The target is a bacterial MoaD/ThiS family protein: MKIQAKSFFTVLSGGRPTIKVFDMPEGTTAEEVIREMKIDMSDGAIILINGRPSNEKSVLREGDDFAVMPPVSAA

The starting binder is a nanobody, numbered sequentially along its chain: QVQLQESGGGLVQAGGSLRLSCVASGRIDDDNFMVWFRQAPGKERKFVAAIFRTLPWLAESVKGRFTISRDNAKNTVHLQMNSLKPEDTAVYYCHSISIRTEGDYWGKGTQVTVSS

Predicted complex (target, then binder):
């Protein structure tokens, strides 16, 4: 199963989003993709699958759009 | 296809305020991550602020001074810059990144100059 994932964590350090394609087993969860992206979630993260808010246990399917963002800042 | 246009830059004295706008000519929906970067002469482009839907992010150097907001009805993102310092002098760029598609778009930039 091919998953295209975008991480927006790198934008906060002045970079571009990280885009990676993973070949993962069927039944792969969002937290497993985040682990493969080597993203530190200790302060939390915002997870979107097909633009919809999701959680780390959400199961991905072939062709899903996956995005992960850092926790928001207090303005 | 999206084109971004920044406006609101100019010359201002330290302690002053400016409000930048970034207007999209094409459709920017709520699946677009909108970012302000700035670049001073001879320096790397640096993150300033971002907004996704209603969720804001701010660089530490601008927290408490800058605010980001979005007006979806006008396809516009605003950066309110208060308590400006000479180190805020830069060209400010608007950037749009879709979480769904592969394209990203940059504006041409607007100059902000803060005099002592």
């Amino acid at each position: 199963m091919k998953i295209q994932a975008k991480s927006f964590f790198t934008v906060l350090s002045g970079g571009r989003p990280t885009i990676k394609v993973f070949d993962m087993p069927e039944g792969t969860t969002a937290e497993e993709v985040i682990r493969e992206m080597k993203i530190d979630m200790s302060d939390g993260a915002i997870i979107l699958i097909n633009g919809r808010p999701s959680n780390e246990k959400s199961v991905l399917r072939e062709g899903d759009d996956f995005a992960v963002m850092p926790p928001v800042s207090a303005a | 296809q999206v084109q971004l246009q920044e406006s609101g830059g100019g010359l201002v004295q330290a302690g002053g305020s400016l409000r930048l706008s970034c207007v999209a000519s094409g459709r920017i929906d709520d699946d677009n991550f909108m970012v302000w970067f700035r670049q001073a002469p001879g320096k790397e482009r640096k993150f300033v602020a971002a907004i996704f839907r209603t969720l804001p992010w701010l660089a530490e150097s601008v927290k408490g001074r800058f605010t980001i907001s979005r007006d979806n009805a006008k396809n516009t993102v605003h950066l309110q810059m208060n308590s400006l310092k000479p180190e805020d002098t830069a060209v400010y760029y608007c950037h749009s990144i879709s979480i769904r598609t592969e394209g990203d778009y940059w504006g041409k930039g607007t100059q902000v100059t803060v005099s002592s």

All structures and effects described here come from comparing computed predictions, and none is measured.

## Arg100Phe, Glu102Thr and Asp104Ala

The first mutant alters the binder's CDR3 loop, where Arg100 contacts target Asn50 and forms a salt bridge with Asp65, Glu102 grazes target Gln4 and Lys6, and Asp104 pairs with target Arg16. Following these changes, predicted binding is enhanced, and this mutant becomes the parent, the design on which further changes are made.

Phe100 lies against target Asn50, Gly51 and Asp65 and makes a backbone hydrogen bond to Lys6. Thr102 hydrogen-bonds to target Arg16 and touches Pro17. Together, these contacts may outweigh the lost salt bridges.

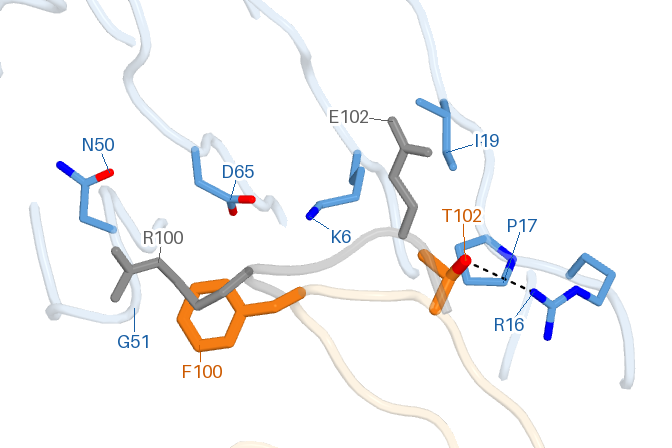
Arg100Phe and Glu102Thr near target Lys6, Arg16, Asn50 and Asp65, with old side chains gray, new ones orange and target residues blue. Here and below, any dashes link polar atoms that lie close in one sampled model; the text follows the consensus of the predictions, so the two can differ.

## Phe33Trp

In CDR1, binder Phe33 rests on target Phe8 and Met69. The computed binding call for Phe33Trp is a gain, and the change is carried forward. Tryptophan keeps both contacts and reaches target Val11 and Pro70, suggesting that its shape suits this nonpolar patch, although reach alone need not be the reason.

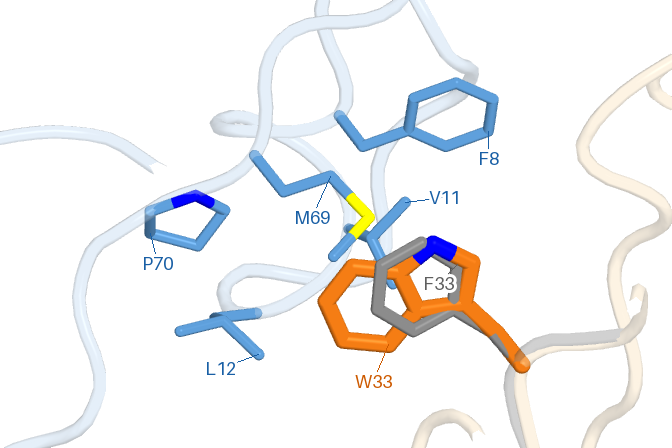
Phe33Trp near target Phe8, Val11, Met69 and Pro70.

## Phe52Glu

In CDR2, binder Phe52 covers target Leu48 and Met69. For Phe52Glu, the prediction is much worse binding. No reliable bound arrangement emerges, plausibly because a charge is costly against these hydrophobic side chains.

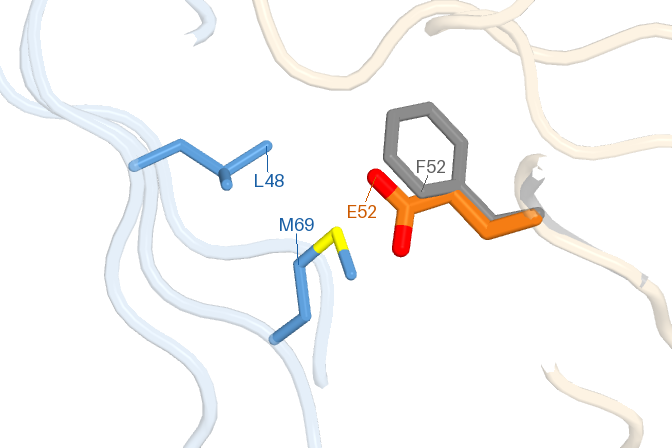
Phe52Glu laid onto the parent's pose, beside target Leu48 and Met69.

## Ala50Met and Thr102Tyr

Binder Ala50 only brushes target Leu12, while Thr102 engages target Arg16 and Pro17. For the Ala50Met/Thr102Tyr mutant, modelled binding probably deteriorates sharply. The binder cannot be placed with confidence, and either larger side chain might crowd the interface.

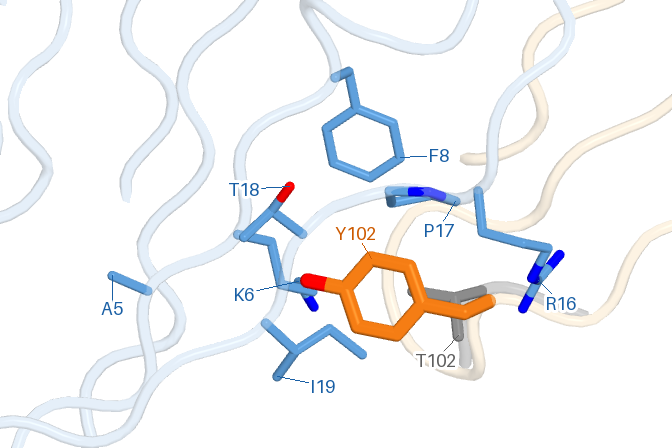
Thr102Tyr laid onto the parent's pose, near target Lys6, Arg16 and Pro17.

## Trp33Ile

Binder Trp33 spans target Phe8, Val11, Met69 and Pro70. In the Trp33Ile mutant, the binder's predicted hold is about the same, and the parent keeps tryptophan. Isoleucine retains only Phe8 and Met69, so a smaller hydrophobic residue of suitable shape apparently suffices.

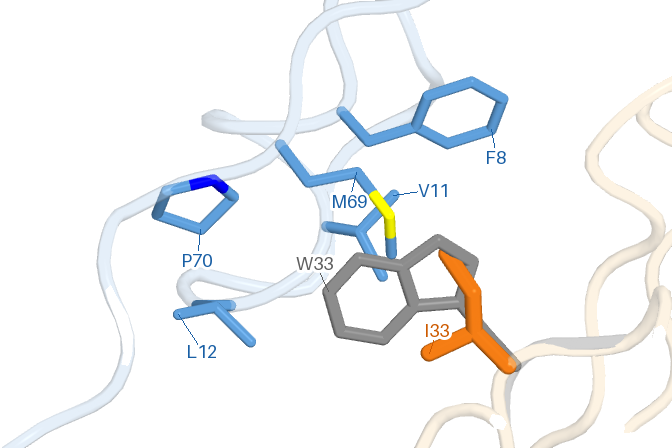
Trp33Ile near target Phe8, Val11, Met69 and Pro70.

## Phe52Leu, Pro56Ile and Ile97Val

Binder Phe52 contacts target Leu48 and Met69, Pro56 grazes target Val72, and Ile97 meets target Val11 and Pro17. Following the three changes, predicted binding is essentially unaltered, and none is kept. Leu52 loses Leu48, while Ile56 and Val97 keep their predecessors' partners. Conserved hydrophobic character may explain the tolerance.

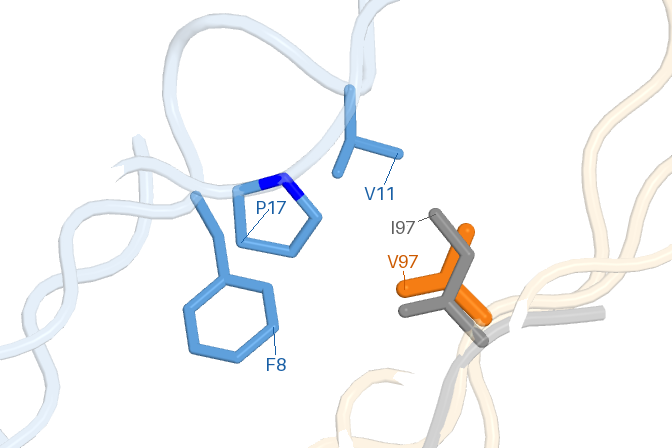
Ile97Val near target Phe8, Val11 and Pro17.

## Ser98Trp and Thr102Gln

Binder Ser98 scarcely reaches target Phe8, whereas Thr102 bonds to target Arg16 and touches Pro17. The computed call for Ser98Trp with Thr102Gln is a loss. Trp98 gains a backbone hydrogen bond to target Lys6, but Gln102 moves to target Ile19. Losing the Arg16 bonds is a plausible cause.

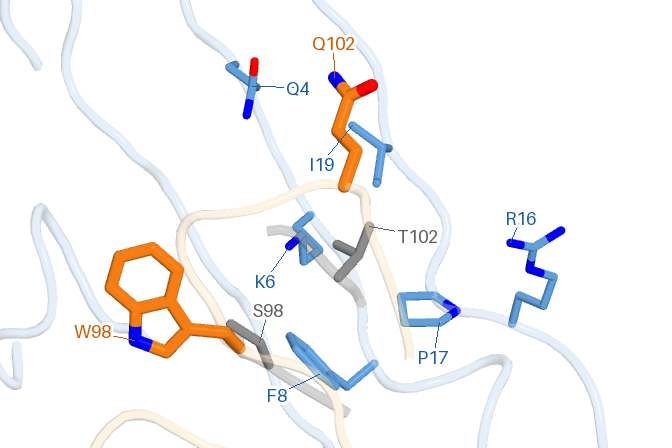
Thr102Gln and Ser98Trp near target Lys6, Phe8, Arg16 and Ile19.

## Ile99Thr

Binder Ile99 lies against target Phe8 and makes a backbone hydrogen bond to Lys6. In short, Ile99Thr is expected to bind much worse. Both interactions persist, so the contacts do not explain the result, though a hydroxyl may be unfavorable in these nonpolar surroundings.

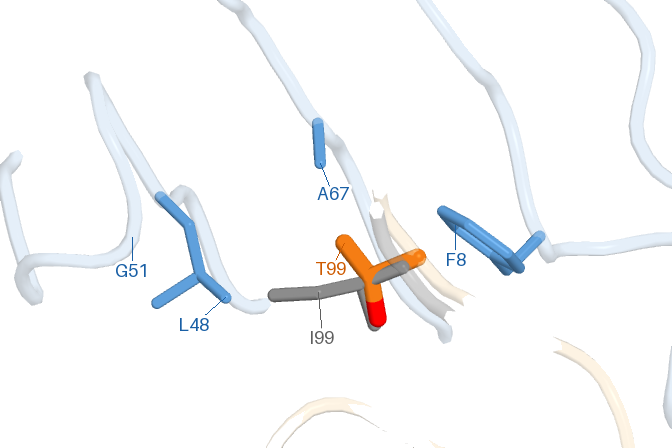
Ile99Thr near target Phe8, Leu48 and Ala67.

## Pro56Leu and Phe100Tyr

Binder Pro56 brushes target Val72, and Phe100 engages target Lys6, Asn50, Gly51 and Asp65. For the Pro56Leu/Phe100Tyr mutant, modelled binding probably deteriorates. Leu56 gains a backbone hydrogen bond with target Ser73, but Tyr100 keeps only Asp65, suggesting that the added hydroxyl disturbs the ring's fit.

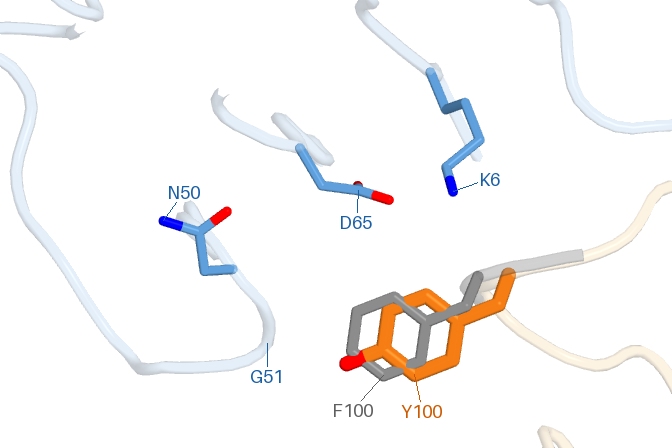
Phe100Tyr near target Lys6, Asn50, Gly51 and Asp65.

## Trp33Phe, Arg53Asp and Pro56Ile

Binder Trp33 covers the target's Phe8 patch, Arg53 hydrogen-bonds to the backbone of target Gly51, and Pro56 grazes target Val72. In this triple mutant, the predicted hold is weaker. Phe33 misses target Pro70, Asp53 has no stable partner, and Ile56 remains peripheral. Reversing the earlier gain at position 33 probably contributes, as may losing the Gly51 bond.

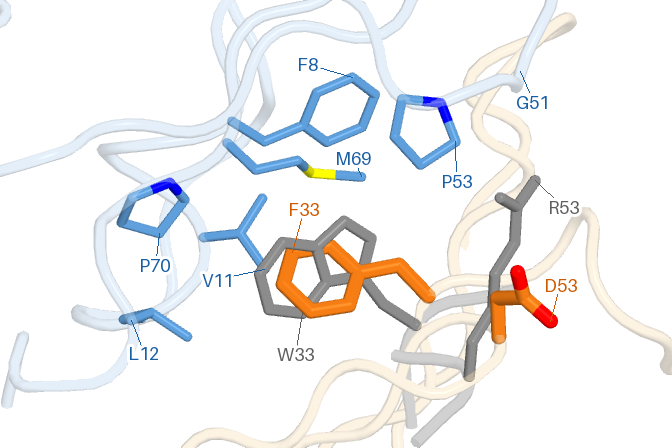
Trp33Phe and Arg53Asp near target Phe8, Gly51, Met69 and Pro70.

## Arg53Gly, Gly103Tyr and Ala104Gln

Binder Arg53 bonds to target Gly51, while Gly103 and Ala104 lightly touch target Arg16. Following these changes, predicted binding is reduced. None of the new residues makes firm contact, and binder Thr102 loses its backbone bond to Arg16. The missing bonds in either loop could be responsible.

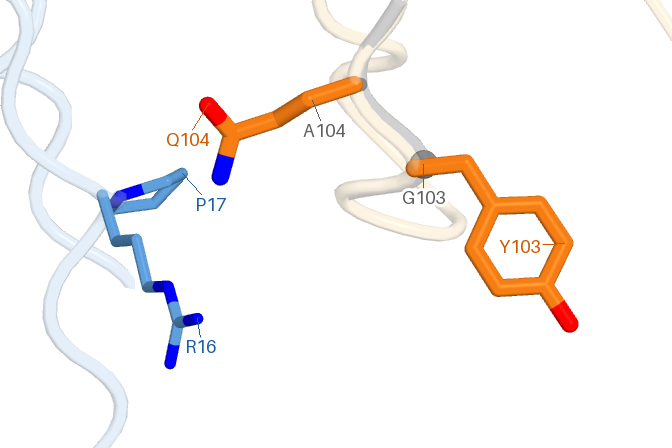
Ala104Gln and Gly103Tyr near target Arg16 and Pro17.

## Phe52Leu and Arg53Asp

Binder Phe52 sits on target Leu48 and Met69, beside the bond from Arg53 to target Gly51. The computed call for Phe52Leu with Arg53Asp is a large loss. Leu52 keeps only Met69, and Asp53 disengages. Leucine was tolerated in an earlier combination, so suspicion falls on aspartate, whose side chain cannot donate arginine's hydrogen bond.

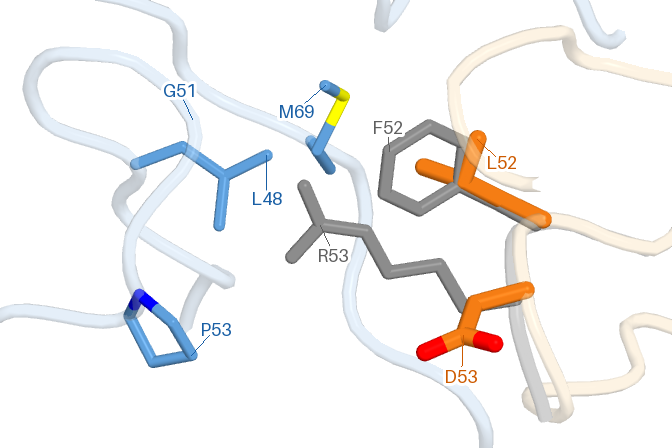
Phe52Leu and Arg53Asp near target Leu48, Gly51 and Met69.

## Arg53Glu and Leu55Asp

Binder Arg53 bonds to target Gly51, and Leu55 leans on target Val72. For Arg53Glu with Leu55Asp, the prediction is much worse binding. Glu53 finds no steady partner, Asp55 stays against Val72, and binder Trp57 loses target Met69. The missing donor and a charge beside valine may both be costly.

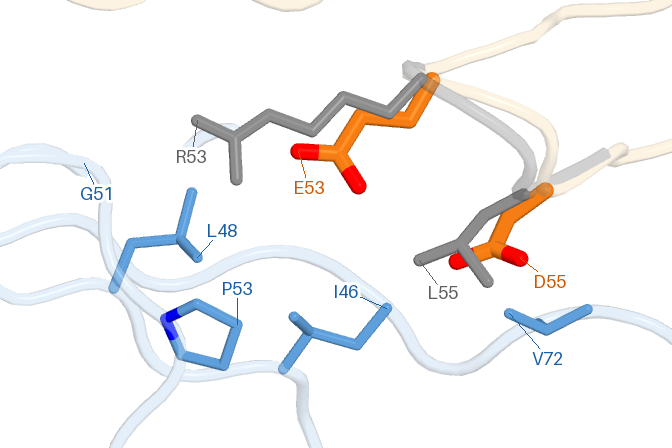
Leu55Asp and Arg53Glu near target Ile46, Gly51 and Val72.

## Phe52Leu and Ser98His

Binder Phe52 contacts target Leu48 and Met69, while Ser98 grazes target Phe8. For the Phe52Leu/Ser98His mutant, modelled binding probably improves, and it becomes the parent. Both new residues touch those partners only lightly. Binder Thr102 gains contact with target Lys6, while Trp57 loses target Leu12 and a bond to Pro71. These shifts do not clearly explain the gain, and neither change can be credited alone.

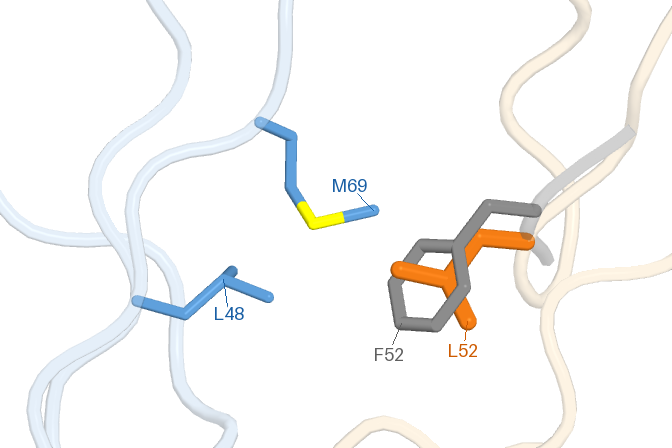
Phe52Leu near target Leu48 and Met69.

## His95Ile and Thr102Asp

Binder His95 brushes target Val11, and Thr102 now engages target Lys6, Arg16 and Pro17. In the His95Ile/Thr102Asp mutant, the predicted hold is much weaker. Ile95 makes no steady contact, Asp102 merely grazes target Ile19, and binder Ile99 loses its Lys6 bond. Despite the basic residues nearby, a negative charge seems a poor substitute for threonine's fit.

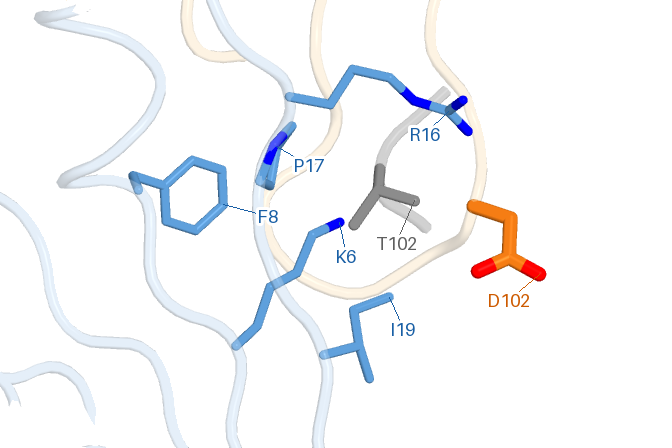
Thr102Asp near target Lys6, Arg16, Pro17 and Ile19.

## Ala59Leu, Ile97Phe and Phe100Trp

Binder Ala59 skims target Ala75, Ile97 meets target Phe8, Val11 and Pro17, and Phe100 covers target Asn50, Gly51 and Asp65. Following these changes, predicted binding is greatly reduced. No dependable complex emerges, and because all three side chains grow, crowding is a reasonable explanation.

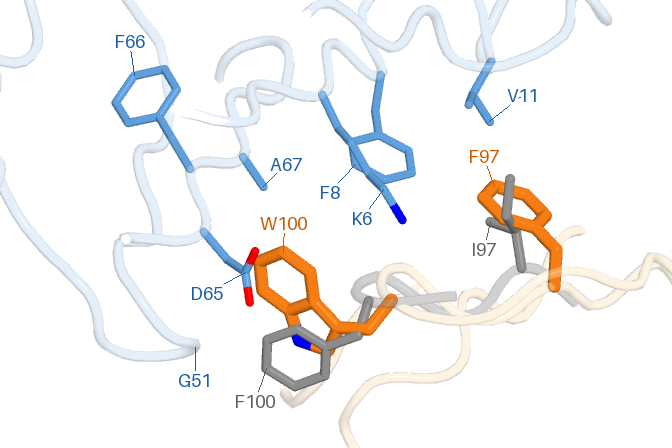
Phe100Trp and Ile97Phe near target Phe8, Val11, Gly51 and Asp65.

## Leu52Ile and Ala104Tyr

Binder Leu52 lightly touches target Leu48 and Met69, as Ala104 does target Arg16. The computed call for Leu52Ile with Ala104Tyr is a large loss. Ile52 settles against Met69 and Tyr104 against Arg16, but binder Thr102 loses a hydrogen bond to that arginine. The ring may compete with threonine, although altered branching at position 52 could also matter.

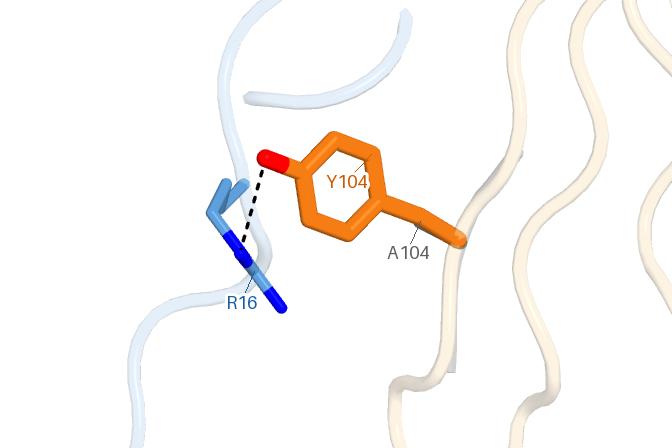
Ala104Tyr beside target Arg16.

## Trp33Leu and Ala104Ser

Binder Trp33 contacts target Phe8, Val11, Met69 and Pro70, and Ala104 grazes target Arg16. In short, Trp33Leu with Ala104Ser is expected to bind worse. Ser104 hydrogen-bonds to Arg16, while Leu33 gives up Val11 and Pro70. Isoleucine lost those same contacts without evident cost, so leucine's shape, the serine or the different parent may be responsible.

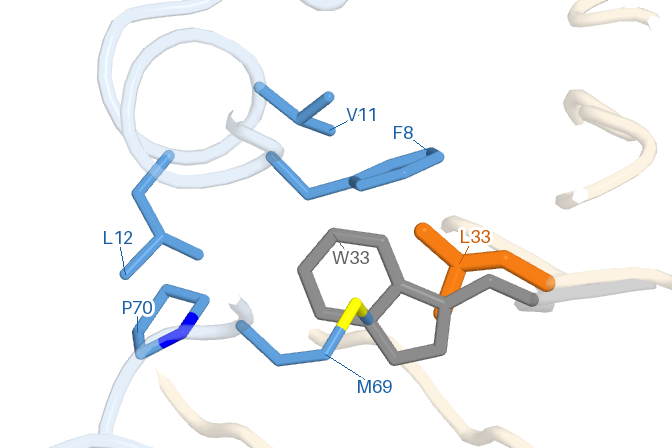
Trp33Leu near target Phe8, Val11, Met69 and Pro70.

## Trp33Asp, Arg53Asn and Phe100Thr

Binder Trp33 occupies the target's Phe8 patch, Arg53 bonds to target Gly51, and Phe100 rests on target Asn50, Gly51 and Asp65. For this triple mutant, modelled binding probably deteriorates severely. The binder's placement is uncertain, perhaps because two aromatic surfaces disappear and a charge faces the nonpolar patch.

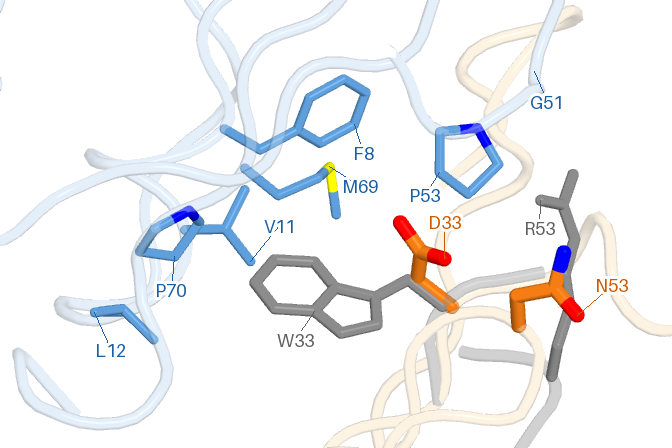
Trp33Asp and Arg53Asn laid onto the parent's pose, near target Phe8, Gly51 and Met69.

## What the predictions favor

The best design carries Phe33Trp, Phe52Leu, Ser98His, Arg100Phe, Glu102Thr and Asp104Ala. Its interface is confidently modelled, and it is predicted to bind far better than the starting nanobody.

Its sequence is: QVQLQESGGGLVQAGGSLRLSCVASGRIDDDNWMVWFRQAPGKERKFVAAILRTLPWLAESVKGRFTISRDNAKNTVHLQMNSLKPEDTAVYYCHSIHIFTTGAYWGKGTQVTVSS

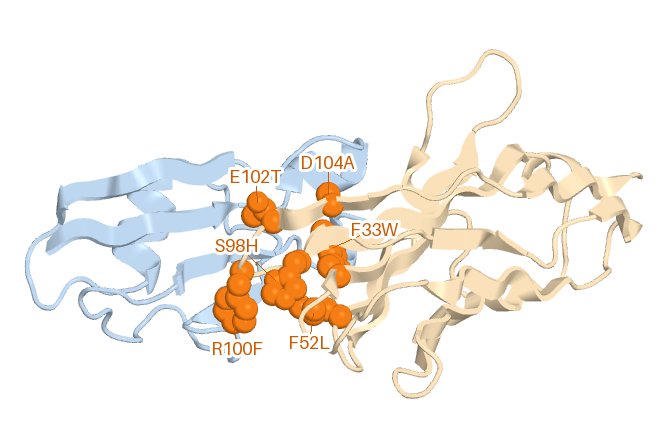
The final complex, with the target pale blue, the binder pale orange and side chains that differ from the start as orange spheres.

The predictions favor hydrophobic coverage of target Phe8, Val11 and Met69, supplied by binder Trp33, Ile97 and Ile99, with isoleucine a comparable option at position 33. Binder Phe37, Phe47 and Trp57 extend the interface, but their alternatives are untested. Around this core, the favored binder has Arg53 bonding to the backbone of target Gly51, Phe100 against target Asn50 and Asp65, and Thr102 bonding to target Arg16. Position 52 accommodates phenylalanine or leucine, with leucine faring best alongside His98, and position 104 remains a small alanine.

The predictions most clearly disfavor glutamate at binder position 52 and threonine at 99, each tested alone. Combined changes argue more tentatively against acidic residues at 33, 53, 55 and 102, against larger rings at 97 and 100, and against bulky side chains at 102 to 104 that could disturb the bonds to target Arg16.